# Side-chain substitutions in a minibinder against FliS

The target is the flagellar secretion chaperone FliS from Gammaproteobacteria.

Target sequence: MSQFISSGRSNRYSTMQVANMYNYDALNEYQQIDIQSKVSNSTPHSLVSMLLQGVLDKLAKASGAIQRKDIAERGQAISESIRIIDNLRASLDLVSGGTIATGLASLYDYMERRLVEANAQSNEQIVEEVVTLINEIKSAWDTISTKQPQ

Starting binder: MSIPERILSLSDEEFERKIERLAERLSGPGRLFVAQAIIVRLMQRYGIGVSVDDLAAMLQEMLDEARENMSPEEFERFMRDLREVFFGPDDD

Predicted starting complex, target first:
Amino acid sequence: MSQFISSGRSNRYSTMQVANMYNYDALNEYQQIDIQSKVSNSTPHSLVSMLLQGVLDKLAKASGAIQRKDIAERGQAISESIRIIDNLRASLDLVSGGTIATGLASLYDYMERRLVEANAQSNEQIVEEVVTLINEIKSAWDTISTKQPQ
Amino acid sequence: MSIPERILSLSDEEFERKIERLAERLSGPGRLFVAQAIIVRLMQRYGIGVSVDDLAAMLQEMLDEARENMSPEEFERFMRDLREVFFGPDDD
């Protein structure tokens, strides 16, 4: 693959990488705080995919807690999901990732706001909205990471 | 109509079917475009502060990046696949 990036800096070396949208060193540092295993992250793609799955896992717990009217568990699960989303957002490389990274940051900001409201209202429908959005982002990401080299 | 305009004109259901077909056909750098298109459609669906013209410009930038990251032959096949999936005989 040619590393020739034209005169624009939006096209720099890191822009050509599949993982140009995230700073993986930053993501890895946040993961060490929140995860069970720090050494088994095999690729940059898998790190993002695992964080997105982590959000889904926490939101499933939040949905169950809402159904059981367990306020403490709901608050904890939603807070944990927001922390992961904020990690993903804060790790975006807005300089090198161009307008798509800015768009992702806006989507993550939207999800955090919705989850704060879901917690305040104990509203499972809002949790499901965010689950749908996260699933679609994860599907896009997994499309990149699950196929073999061609 | 341009490929970006076509992508943004589809219903969510049509886009999802076509993007799945595209993901099955493409490999390497082309799969990055699949992910990028999905993200742009999510921005459109949730109205995250951008106009349709801005979204089309984003998609065009992504095509320009793909052109820079592929050989001319790879890019021609990539664009042919895009046109065939989004404009050709549909999946129904």

All structures and binding outcomes described here are computed, and none is measured.

## Helix 3 and its flanking loops

The first candidate carries Y46F, which is predicted to be detrimental to binding. In the starting binder, Y46 of helix 3 lies against target Y110, E129 and L133. Phenylalanine keeps the ring but lacks the hydroxyl, which may suit this partly polar patch. The candidate cannot be placed reliably on the target, so that explanation is tentative.

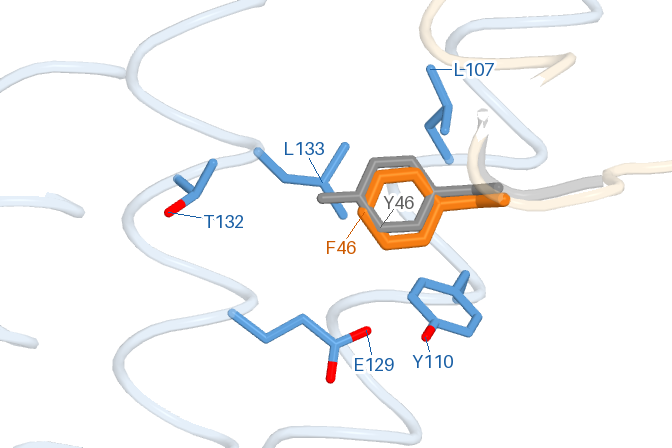
Y46F beside target Y110, E129 and L133, with the old side chain in gray, the new one in orange and target residues in blue. These views use one predicted model apiece and draw its polar contacts as dashes; some don't hold up in repeat predictions, and the text doesn't count them.

Our model suggests that V34I, A35Q and N69D together hinder recognition of the target. Binder V34 rests on target T143 and binder A35 on target A140 and I144, while binder N69 has no stable partner. Larger side chains may crowd this close approach, but no dependable complex emerges and the three effects cannot be separated.

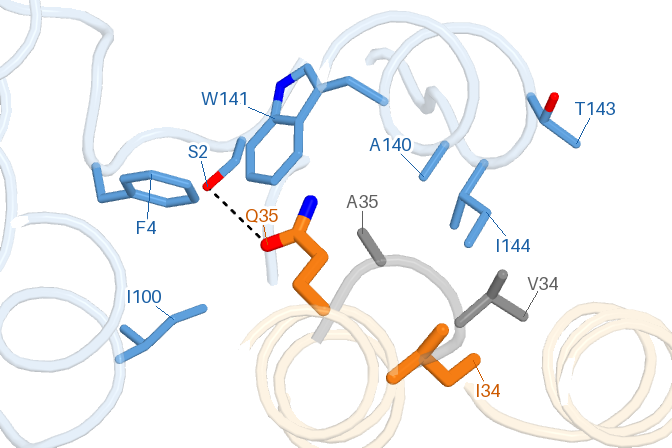
V34I and A35Q near target A140, T143 and I144.

If I39D is made, predicted binding is poorer. Binder I39 sits among target I100, L104, I137 and A140, all nonpolar. Burying a carboxylate there would be costly, which plausibly explains why the binding mode becomes uncertain.

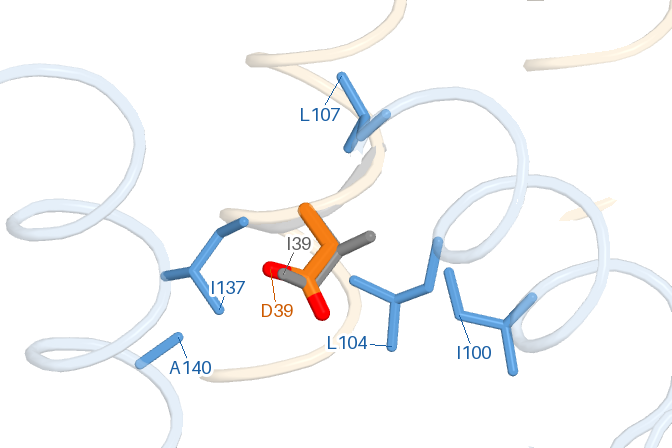
I39D, laid onto the earlier pose, among target I100, L104, L107, I137 and A140.

With V40M and L42D, the modelled binder appears to hold the target less tightly, and its placement is unresolved. Binder V40 has no lasting contact, whereas binder L42 meets target L107, L133 and E136. Aspartate at 42 is the likelier cause, since it puts a negative charge beside two leucines and a glutamate, although it is not tested alone.

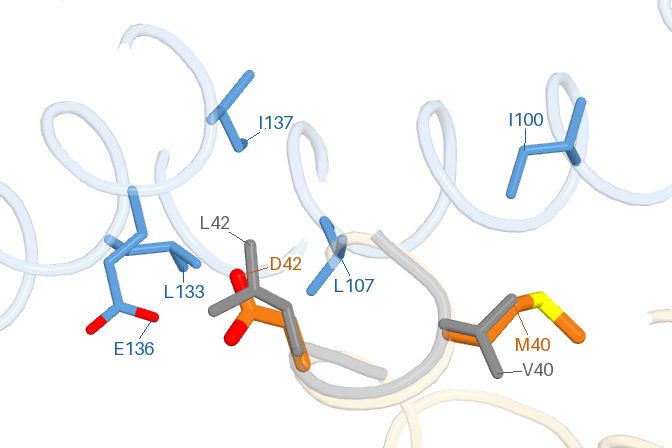
L42D and V40M, laid onto the earlier pose, with target I100, L107, L133, E136 and I137.

We would call the combination of L32I, R45A and E68D a predicted loss for binding. Binder L32 touches target I144, binder R45 forms a salt bridge with target E136, and binder E68 has no regular partner. Alanine cannot keep that bridge, but without a trustworthy complex the other substitutions cannot be excluded.

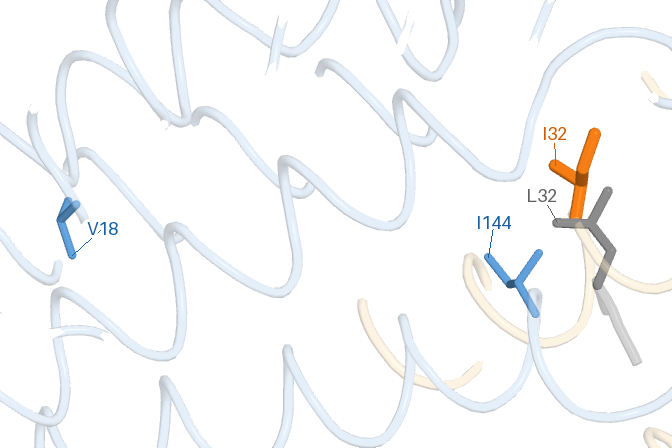
L32I near target V18 and I144.

For binding to the target, I48K is computed to be detrimental. From the loop after helix 3, binder I48 covers target S106, L107 and Y110. A flexible, charged lysine probably fits this largely nonpolar surface poorly, though the prediction settles on no clear arrangement.

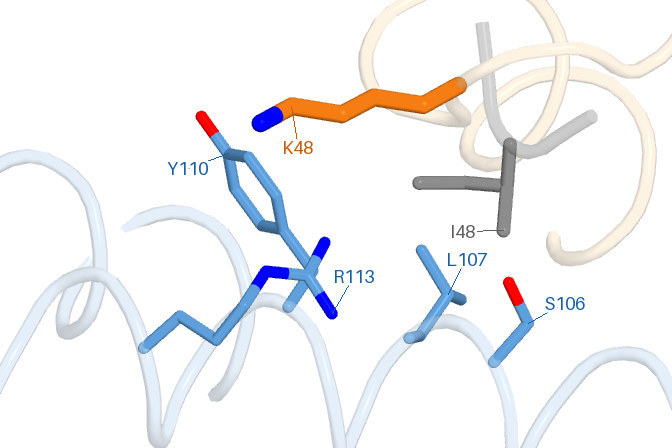
I48K beside target S106, L107, Y110 and R113.

The model suggests that S27E, G28S and R45D jointly impair recognition, again leaving the binding mode uncertain. Binder loop residues S27 and G28 have no consistent contacts. Aspartate at 45 would replace attraction to target E136 with repulsion, although losing the glycine could also strain the loop. The starting binder remains the incumbent.

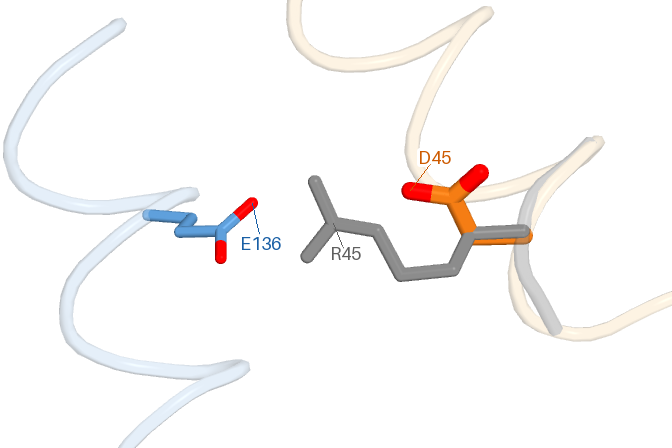
R45D, laid onto the earlier pose, with target E136.

## The start of helix 3 and the face of helix 4

If R31T and L32E are made, binding is expected to be better. Binder R31 lies against target T143 and hydrogen-bonds to its backbone, whereas T31 only grazes target K147. Binder E32 retains the contact that leucine makes with target I144. The binder shifts on the target, and the local contacts do not explain the gain. This candidate becomes the incumbent.

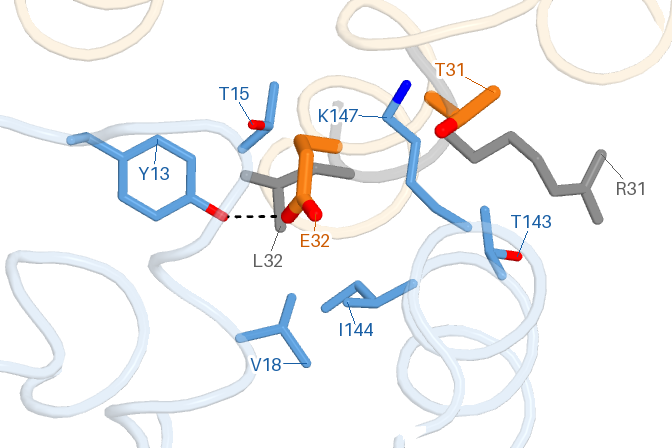
R31T and L32E near target T15, V18, T143, I144 and K147.

With E61S, the binder is predicted to bind less tightly. In helix 4, binder E61 only brushes target T99, while serine forms a hydrogen bond to it. These contacts do not account for the decline, but they show that an added hydrogen bond need not improve a design.

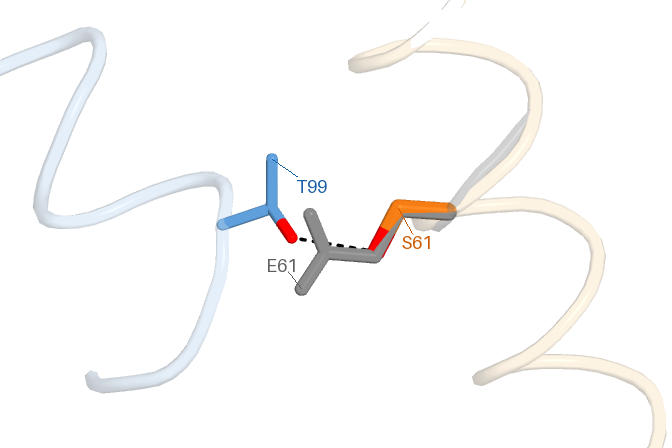
E61S beside target T99, with the earlier binder laid onto the new pose.

We would call E16R, I38R and M62L together a predicted gain for binding. Binder I38 touches target A140; arginine keeps that contact and also lies along target S139 and hydrogen-bonds to it. Its long stem and polar tip seem suited to this mixed surface. Binder position 16 has no stable partner before or after, and binder L62 gains a faint contact with target Q17.

As the complex rearranges, binder T31 reaches target I144 and S145, hydrogen-bonding to the latter's backbone, while binder Y46 loses target E129 and binder I48 loses target Y110. No single substitution can be credited, and all three enter the incumbent.

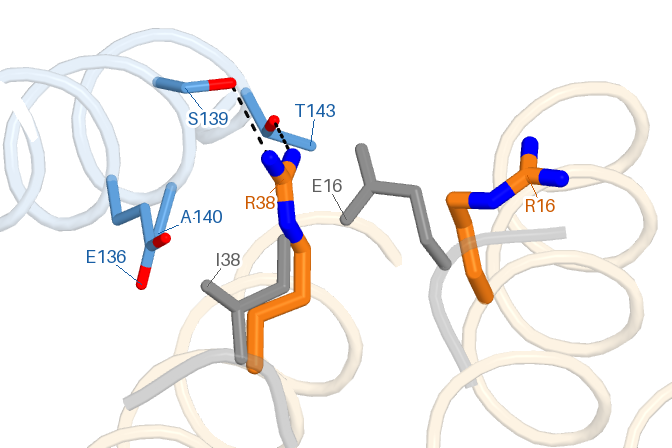
I38R and E16R with target E136, S139, A140 and T143.

For binding to the target, D54Q is predicted to be roughly neutral. Binder D54 in helix 4 skims target T99, and glutamine makes no persistent contact. This peripheral contact seems to matter little, and the incumbent is retained.

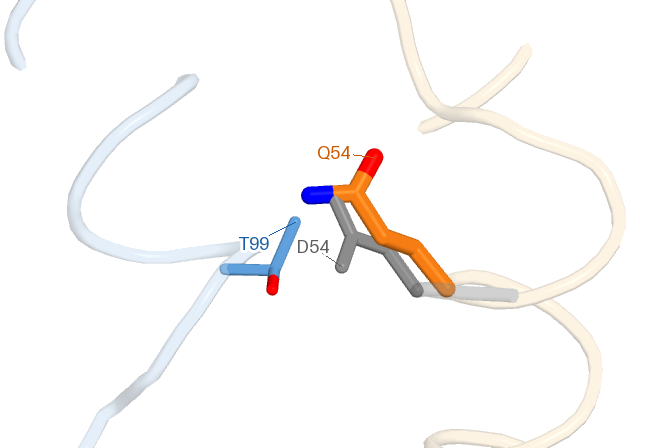
D54Q near target T99.

## Contacts across helices 3 and 4

Our model suggests that Q36G enhances recognition of the target. Binder Q36 in helix 3 rests against target I100, while glycine has only marginal contact with target V18 and I100. Binder E32 exchanges target Q17 for A19 and I144, and binder I39 exchanges target L104 and A140 for M21. Glycine usually destabilizes a helix, but removing this side chain may make room for the target's N-terminal segment. The candidate becomes the incumbent.

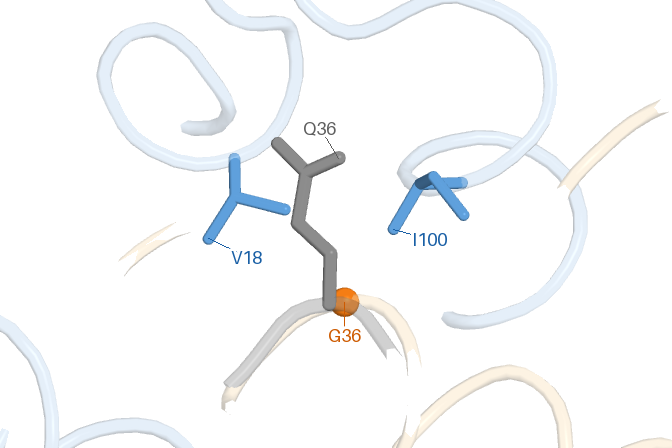
Q36G beside target V18 and I100.

If T31R, Y46F and E61S are made, predicted binding is poorer. Binder T31 contacts target T143, I144 and S145 and hydrogen-bonds to the S145 backbone; arginine keeps only a trace of the T143 contact. Binder F46 holds target L133 but trades L107 and Y110 for E129. Binder S61 loses the glutamate's hydrogen bond to target Q17 and merely grazes T99.

In the shifted complex, binder R38 gains a salt bridge with target E136, but binder E32 leaves target A19, and binder I39 moves from target M21 and I100 to G103 and L107. Y46F and E61S are each unfavorable alone in earlier backgrounds, so the decline need not stem from T31R.

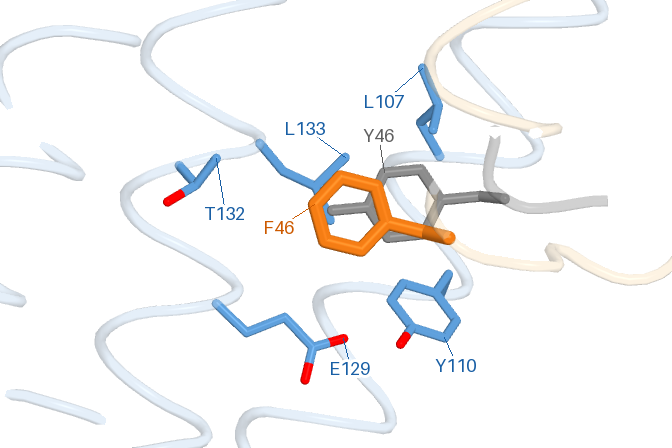
Y46F beside target L107, Y110, E129 and L133.

With T31R, R38I and E68A, the modelled binder appears to bind less tightly. Binder R31 hydrogen-bonds to the backbone of target T143 but lacks threonine's contacts with I144 and S145. Binder R38 lies on target S139 and A140 and by now hydrogen-bonds to T143; isoleucine keeps only A140. Binder position 68 stays unengaged. The binder shifts, its E32 losing target M16 and A19 and its I39 trading target M21 for G103, L104 and L107. Both reversions plausibly contribute, though neither is isolated.

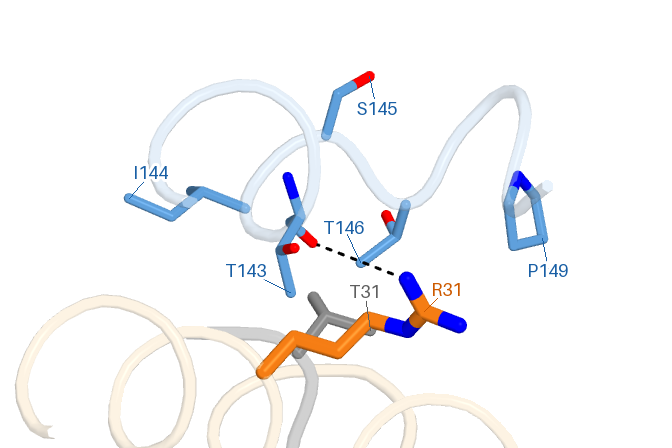
T31R near target T143, I144 and S145.

We would call R38Y, R45Q and L62F together a large predicted loss for binding. Binder Y38 retains target A140 but loses S139 and the hydrogen bond to T143. Binder Q45 reduces the salt bridge with target E136 to a glancing contact, and binder F62 adds target T99 to leucine's contact with I100. The binder moves, and although its R16 now pairs with target E136, its T31 leaves target I144 and S145 for K147. Removing two interface arginines at once may explain the size of the decline, but the bulkier phenylalanine could also contribute.

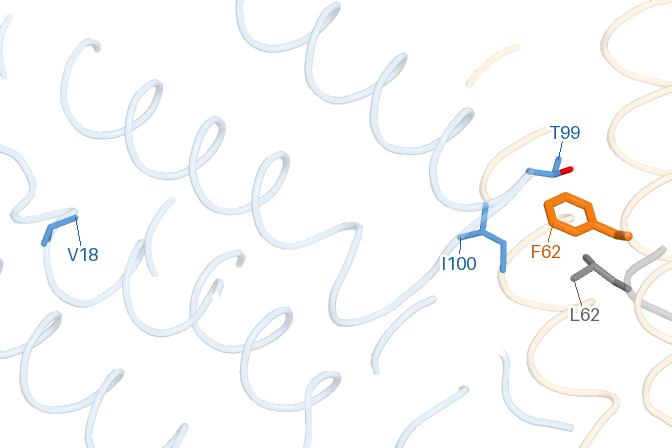
L62F beside target V18, T99 and I100.

## What FliS asks of a binder

The best design is the Q36G candidate, which also carries E16R, R31T, L32E, I38R and M62L. It is predicted to bind far better than the starting binder, and its interface is modelled with confidence.

Final binder: MSIPERILSLSDEEFRRKIERLAERLSGPGTEFVAGARIVRLMQRYGIGVSVDDLAAMLQELLDEARENMSPEEFERFMRDLREVFFGPDDD

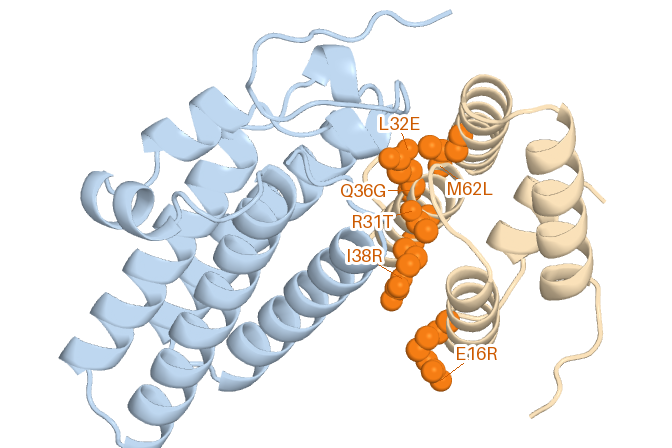
The final complex, with the target in pale blue, the binder in pale orange and side chains that differ from the start as orange spheres.

The predictions favor a nonpolar center on and just after binder helix 3. Binder I39 meets target M21 and I100, binder L42 meets target L107, L133 and I137, and binder I48 meets target S106 and L107. Tyrosine is preferred to phenylalanine at binder position 46, against target L107, Y110 and L133. Modest side chains at binder positions 34 and 35 fit against target T143 and I144, and glycine is preferred to glutamine at 36.

Around this center, the predictions favor polar residues with specific partners, although most of this evidence comes from combined substitutions. Binder R45 pairs with target E136, binder R38 hydrogen-bonds to target T143, and binder T31 to the backbone of target S145. The target's N-terminal segment accepts further hydrogen bonds, from binder E32 at S14, binder E61 and E65 at Q17, and binder N69 at T15. Binder M58 and L62 cover target I100.

The predictions argue against charge at binder positions 39 and 48, and probably at 42, and against shortening binder E61 to serine. Every candidate that replaces binder R38 or R45 also fares worse, so both arginines are best kept.